Designing a Minibinder against a DUF6794 Domain Protein

The target was a DUF6794 domain-containing protein from Desulfobacterales, possibly a single domain of it.

Target sequence: MIPKSIGIELPLTIDEAVTTILNDLPLLDRTRLSAMGSDELYLIDREIGSQIAKDFRLWNGNDILLSDCLVAAQKFDEPTDPTFVIIHAVWQKLQDTHVLRLVKS

Starting binder, 81 residues: HSGYLSRIIIIVLVGGYKDEDEVIELAEKLAEEKAEELGATILSSRIYVAEEGDETAYLKTAHAESPKKIGDLTIIITIKN

This is the structural model for those sequences.
Amino acid sequence: MIPKSIGIELPLTIDEAVTTILNDLPLLDRTRLSAMGSDELYLIDREIGSQIAKDFRLWNGNDILLSDCLVAAQKFDEPTDPTFVIIHAVWQKLQDTHVLRLVKS
Amino acid sequence: HSGYLSRIIIIVLVGGYKDEDEVIELAEKLAEEKAEELGATILSSRIYVAEEGDETAYLKTAHAESPKKIGDLTIIITIKN
């Protein structure tokens, strides 16, 4: 799910990062993420947050994306990592675009 | 005594299956077996389906708790046909 360094530009905004992630996320992973509650997203951040930061050079040169994430992080009531901001944005996009049908509860 | 229960999330992901009833039965069985293995009680669960083109994915999420000291635990069981 990594933008390749050769011939591929890094995302500079949260929206671009979301698009990049979703283009590489298989159906099974999109389904898992879409079905999670927002209070469970910390588990995803713990699992892959460091890889997202590495892939997008969040701490290693991509100051534009980092700044966008830090600004967006202010909308949360708690201190929020830039990687969680990206994950939350992916999840929010899936709420609108990934239709889950409840088949049993 | 400690008095705290560990929270457990059991996630069963199933792709490539054709029969919804069989997938539901399988997902329920696997989640129940895992909960029993951990001494946990399932408190709630849901099964979802997502379809995209020719692909189908089923997801069971089950929230459970155990009197054992396990901590917060997420268990992912993935089955792909």

The site comprised a helical face of the target, including Leu27, Leu28, Arg30, Thr31 and Arg32, and its terminal segment from His98 to Ser105. The binder's second strand paired with this segment through the backbones of Ile47 and Val49, while its first helix supplied Glu20, Ile24 and Glu28 alongside. All structures and binding effects described here were computed, and none was measured. Each mutant was made from the best design so far, the incumbent, and compared with it.

1. Y17K with V49E was computed to be strongly negative for binding relative to the starting design. Binder Tyr17 lay in a loop without persistent target contact, whereas Val49 made a backbone hydrogen bond to target Arg101 and packed against Arg101 and Val103. The mutant had no reliable docked structure. Putting a charge into that packing was the likelier cause, although this pair could not separate the edits.

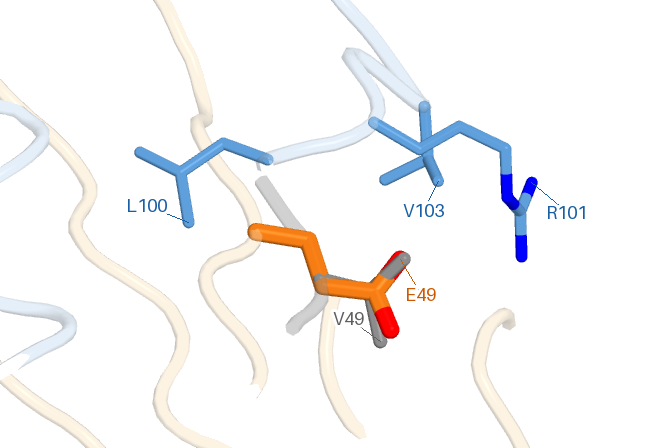
V49E overlaid on the earlier pose near target Leu100, Arg101 and Val103, with the old side chain gray, the new one orange and target residues blue. Only one of the repeated predictions is pictured each time, with dashes for its possible hydrogen bonds; a bond that most other predictions lack is treated as absent in the text.

2. For the binder carrying V49E alone, predicted association was heavily disfavored relative to the incumbent. Again no dependable pose emerged, so this edit sufficed to disrupt the starting design. Glutamate could in principle pair with target Arg101, but in this background that apparently did not repay the loss of valine's nonpolar contact with Val103.

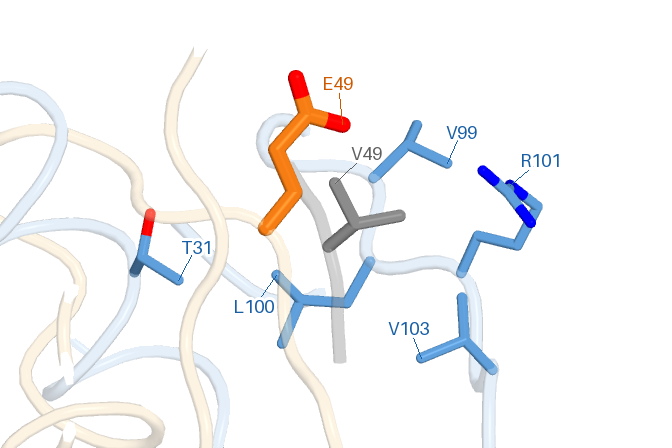
V49E overlaid on the earlier pose near target Thr31, Val99, Leu100, Arg101 and Val103.

3. Carrying E28W and D72V, the mutant was predicted to be a much weaker binder than the incumbent. Binder Glu28 had lain against target Lys104 and formed a salt bridge with it, while the loop residue Asp72 had no regular partner. The mutant could not be placed with confidence. Tryptophan can pack against a lysine but offers no opposite charge, a plausible cause, though D72V may have contributed.

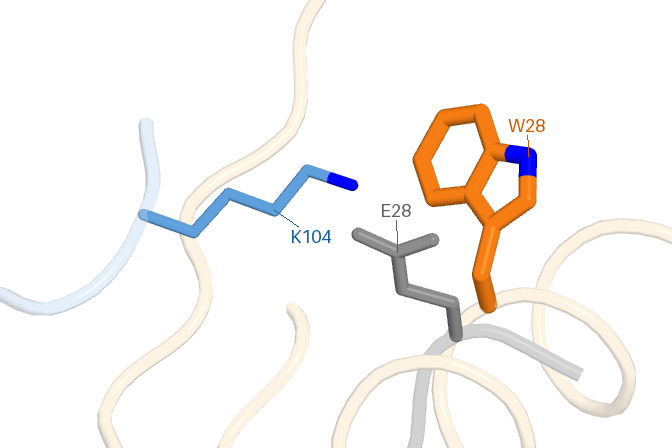
E28W overlaid on the earlier pose beside target Lys104.

4. The predicted affinity conferred by E28K fell far short of the incumbent's. This single edit replaced the acidic partner of target Lys104 with another positive charge, and the binding mode became uncertain. A lost attraction, perhaps compounded by repulsion, was the natural reading.

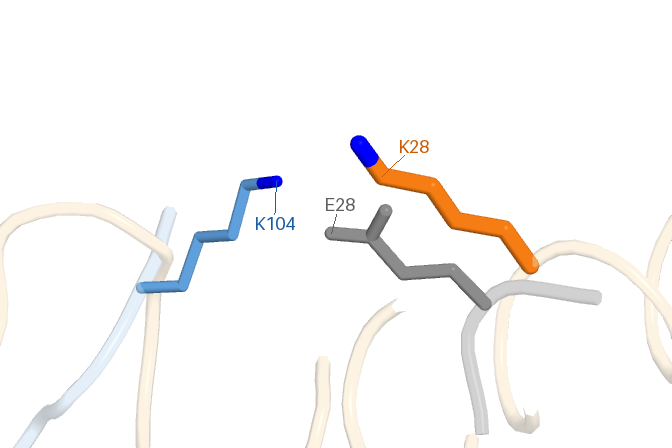
E28K overlaid on the earlier pose beside target Lys104.

5. V14A with E28V was computed to be sharply negative for binding. Binder Val14, in the first strand, had no sustained target contact, and valine at 28 could not bridge to target Lys104. No convincing complex was obtained. V14A might have disturbed the fold, but aromatic, basic and aliphatic replacements for Glu28 had now all accompanied a large setback, suggesting that its negative charge mattered.

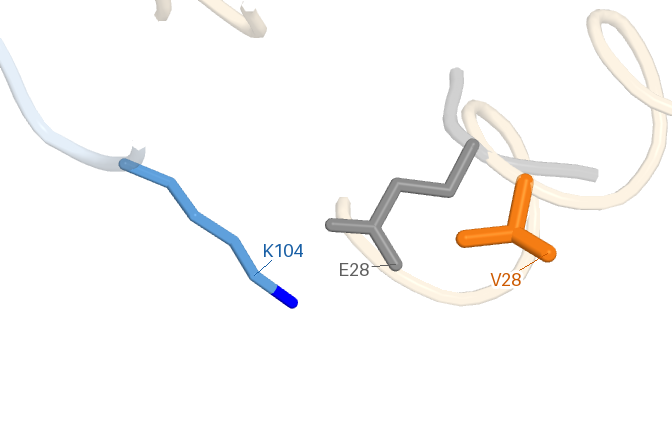
E28V overlaid on the earlier pose beside target Lys104.

6. With V49I and A57G, modelled association was strongly disfavored relative to the incumbent. Isoleucine added a carbon where binder Val49 met target Arg101 and Val103. Glycine removed the methyl group with which Ala57, in the third strand, touched target Leu27 and Thr31. The pose was unresolved, and either crowding at 49 or lost packing at 57 could have been responsible.

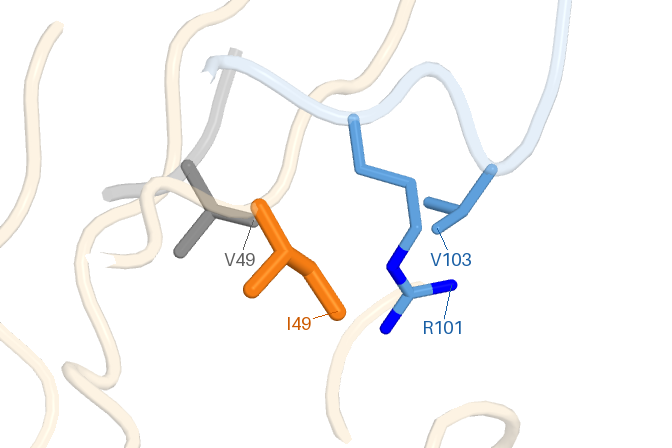
V49I with target Arg101 and Val103.

7. Carrying Y17K alone, the mutant was predicted to be a stronger binder than the incumbent. Neither tyrosine nor lysine at this loop position kept contact with the target. Elsewhere, binder Arg7 gained a hydrogen bond to the backbone of target Ala35, so any benefit was presumably indirect. The result also pointed to V49E as the liability in the first mutant. Y17K was carried forward.

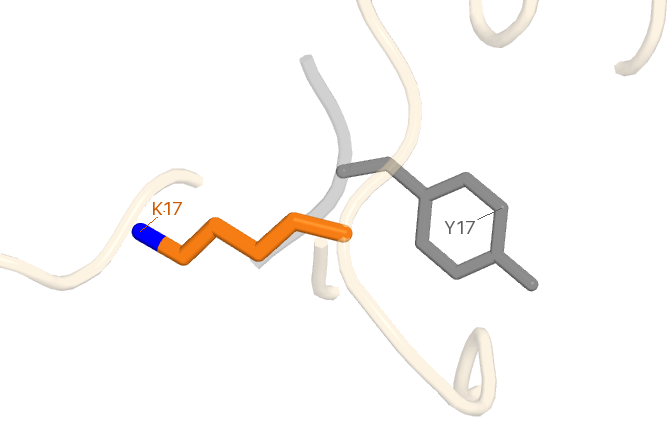
Y17K, with no target residue close enough to be drawn.

8. The predicted affinity conferred by I11E, V49E, A64V and P67E together exceeded the incumbent's. Binder Ile11 had only packed against target Arg32; Glu11 kept that contact, added a salt bridge and reached Leu28. Glu49 preserved the backbone bond to target Arg101 and exchanged valine's packing for a salt bridge with that arginine. Positions 64 and 67 stayed off the interface. Binder Ala57 gained contact with target Leu28, and Tyr48 lost contact with Arg101.

V49E, disruptive earlier, was thus accommodated in new company. Perhaps the second salt bridge steadied the pose enough for Glu49 to engage, but no edit could be credited individually. All four were carried forward.

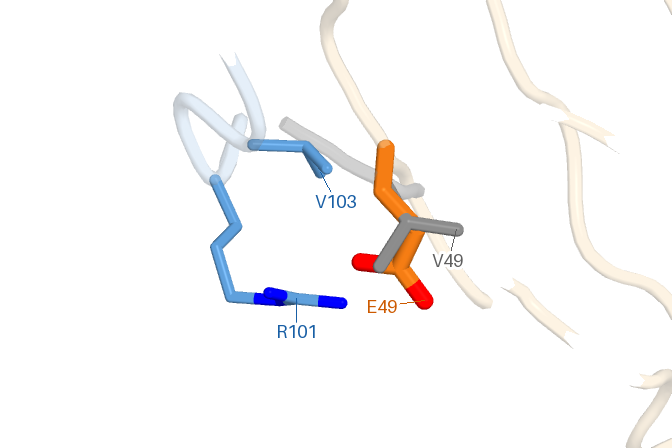
V49E with target Arg101 and Val103.

9. The combination of E11L, A50V, E55I and L59H was computed to be strongly negative for binding. Leucine at 11 could not maintain the salt bridge to target Arg32. Valine enlarged binder Ala50, then resting on target Thr31, and histidine put a polar ring where Leu59 packed against Thr31 and Arg32. Glu55 had only grazed target Leu27. With no trustworthy pose and several edits on the helical face, the cause remained open.

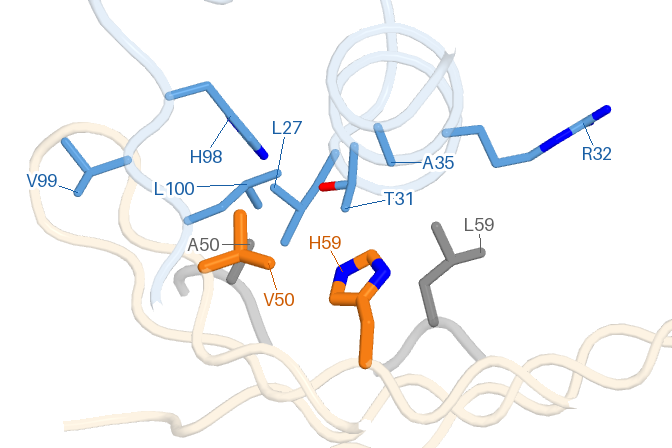
A50V and L59H near target Leu27, Thr31, Arg32, Ala35 and His98 to Leu100.

10. For the binder carrying E20D and E51Q, predicted association was greatly disfavored relative to the incumbent. Binder Glu20 had formed a salt bridge with target Arg101; aspartate, one methylene shorter, made no lasting contact. Position 51 merely brushed target Leu27 before and after. Binder Glu11 also lost its packing on target Arg32 and came near the like-charged Asp29, and added packing by Tyr48 and Leu59 did not compensate. Reach probably mattered as well as charge at 20, although E20D was not tested alone.

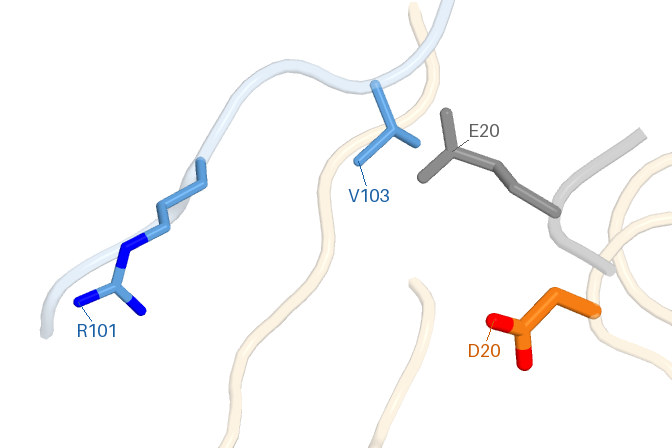
E20D with target Arg101 and Val103.

11. Carrying A57G alone, the mutant was expected to bind far more weakly than the incumbent. Binder Ala57 had been nestled against target Leu27 and Leu28, and without its methyl group no reliable pose was found. Glycine probably both removed nonpolar contact and loosened the strand. This edit might also have accounted for the sixth mutant, leaving the effect of V49I unknown.

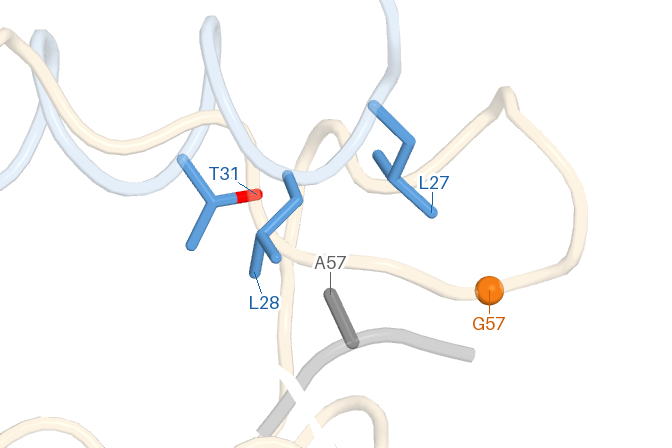
A57G overlaid on the earlier pose near target Leu27, Leu28 and Thr31.

12. The predicted affinity conferred by R7Y, Y48M, E55I and D72L trailed the incumbent's. Binder Arg7 had bonded to the backbone of target Ala35 and paired with Glu40; tyrosine packed on Arg32 instead. Met48 kept tyrosine's contacts with target Ala35, Leu100 and Leu102, Ile55 remained marginal, and position 72 moved from target Leu43 to Met36 and Glu40.

The pose shifted. Binder Tyr58 reached target Val103 and His63 bonded to Glu40, but Glu11 lost Arg32 and Ala57 lost Leu28. Giving up salt bridges on the helical face plausibly outweighed the new contacts. The edits were discarded.

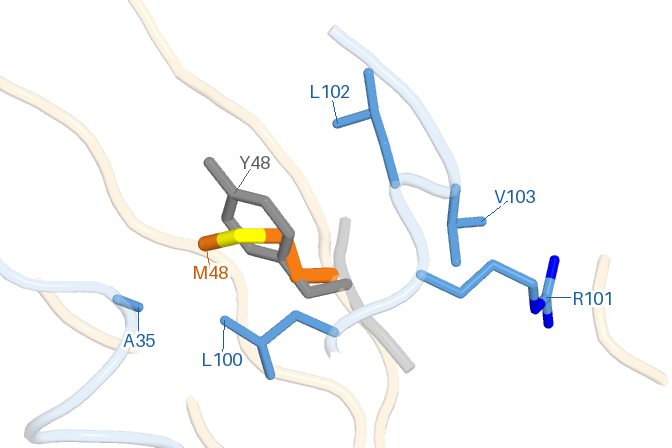
Y48M with target Ala35 and Leu100 to Val103.

13. I47E was computed to be strongly negative for binding. Binder Ile47 had made backbone hydrogen bonds to target Val103 and Lys104 and packed against both. Glutamate retained only the bond to Val103. The binder's helix also lost contacts: Glu20 with target Arg101, Ile24 with Val103, and the packing of Glu28 on Lys104. Despite the nearby lysine, this position appeared to need a nonpolar side chain that seated strand and helix together.

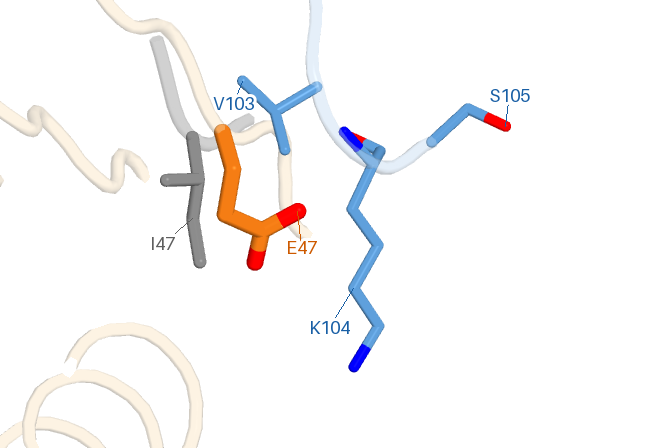
I47E with target Val103, Lys104 and Ser105.

14. With Y48R and E51F, modelled association was roughly on par with the incumbent's. Binder Arg48 still packed against target Leu100 and Leu102, presumably through its long aliphatic portion, and traded Ala35 for Arg101. Phe51, like glutamate, scarcely met target Leu27. Binder Glu49 gained packing on target Val103 while Ala57 lost Leu28. Both edited positions seemed tolerant, but the incumbent was retained.

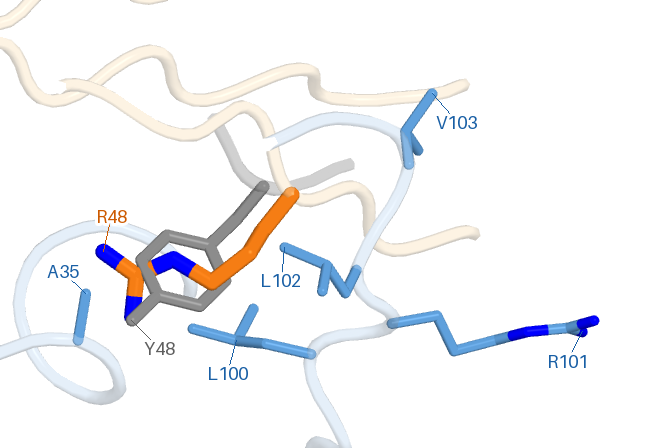
Y48R with target Ala35 and Leu100 to Val103.

15. Carrying L5R and D54N, the mutant was predicted to be a stronger binder than the incumbent. Neither binder position, 5 in the first strand or 54 in a loop, held a target contact before or after. Binder Glu11 actually lost its packing on target Arg32, as did Ala57 on Leu28, so the contacts did not explain the gain. Both edits were carried forward.

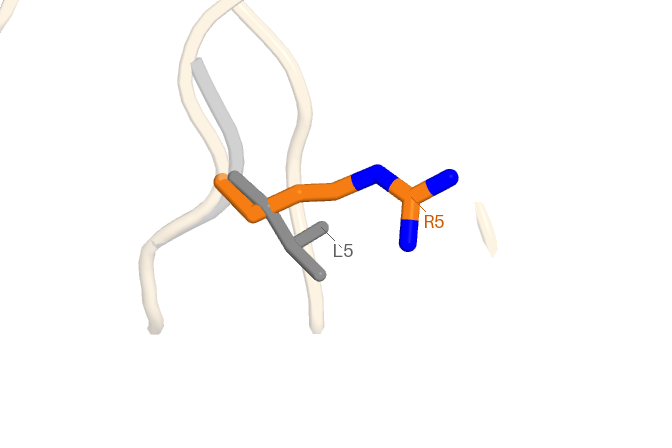
L5R, with the old binder overlaid on the new pose and no target residue close enough to be drawn.

16. The predicted affinity conferred by L13V, I47L, E49Y and E52Q lagged far behind the incumbent's. Binder Val13 still touched target Leu28, and Leu47 kept both backbone bonds but ceased packing on Lys104. Tyr49 kept its backbone bond while replacing the salt bridge to target Arg101 with packing. Gln52 stayed on target Leu27 but reduced the salt bridge with Arg30 to a hydrogen bond. Binder Glu28 also lost its bridge to Lys104, as other packing contacts rearranged. Weaker charge pairing was a likely explanation, though no edit was isolated.

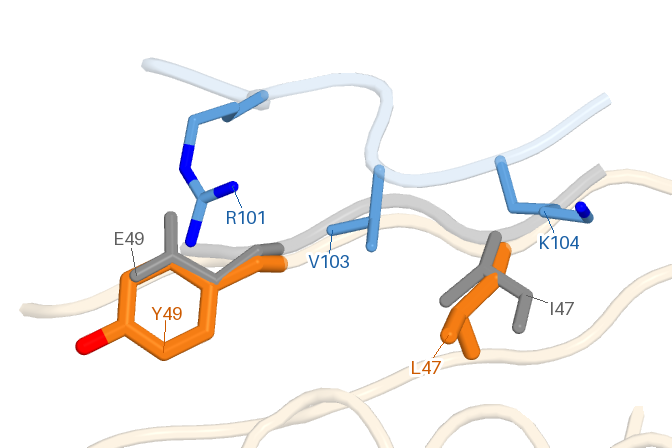
I47L and E49Y with target Arg101, Val103 and Lys104.

17. G15K with K60M was computed to be essentially flat for binding. Binder Lys15 just reached target Leu28, which glycine had not, and position 60 remained out of contact. Small gains, including Glu11 packing on target Arg32, appeared to balance losses that included the bridge from Arg7 to target Glu40. The incumbent stood.

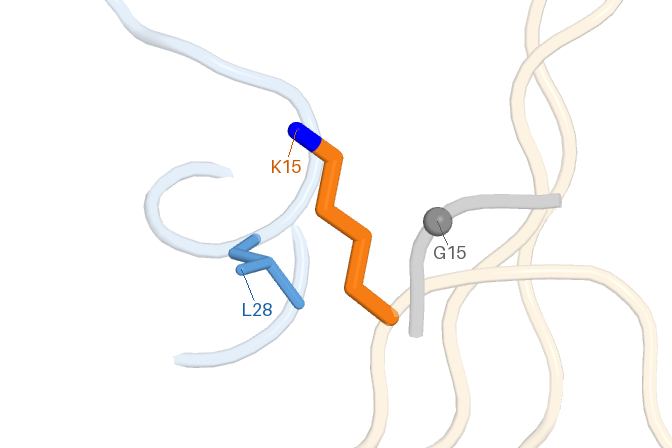
G15K near target Leu28, with the old binder overlaid on the new pose.

The best design was mutant 15, carrying L5R, I11E, Y17K, V49E, D54N, A64V and P67E. It was predicted to bind far better than the starting design, with a confidently modelled interface.

Final sequence: HSGYRSRIIIEVLVGGKKDEDEVIELAEKLAEEKAEELGATILSSRIYEAEEGNETAYLKTAHVESEKKIGDLTIIITIKN

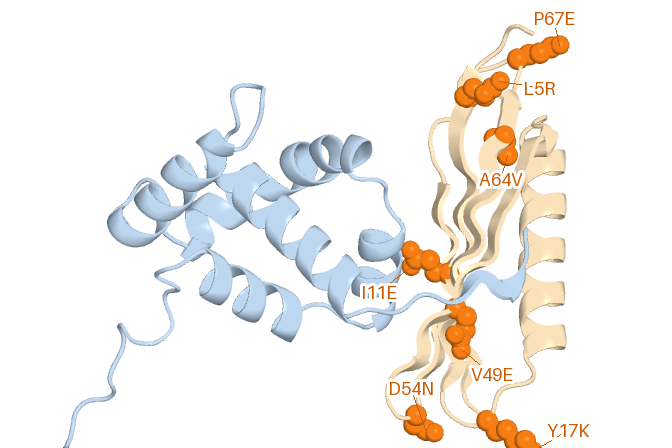
The whole final complex, with the target pale blue, the binder pale orange and side chains that differ from the start shown as orange spheres.

The predictions favored a binder strand paired with target Arg101 to Lys104 through positions 47 and 49. Nonpolar packing supported it: binder Ile47 and Ile24 on target Val103, and Tyr48 on Ala35, Leu100 and Leu102, although arginine also appeared acceptable at 48. On the helical face, binder Leu13, Ala57 and Leu59 covered target Leu27, Leu28, Thr31 and Arg32.

Around this packing, the predictions favored complementary charges. Binder Glu28 met target Lys104, Glu20 and Glu49 met Arg101, Glu11 met Arg32, Glu52 met Arg30, and Arg7 met Glu40. Glutamate at 49 was conditional, being disruptive alone and accepted only in a background that included Lys17 and Glu11.

The clearest things to avoid were charge reversal at 28, an acid at 47 and glycine at 57, each strongly disfavored on its own. Shortening Glu20 or removing the other paired charges was also disfavored, though only in combination with further edits. Positions outside the interface were worth varying too, since some predicted gains arose there without any direct contact.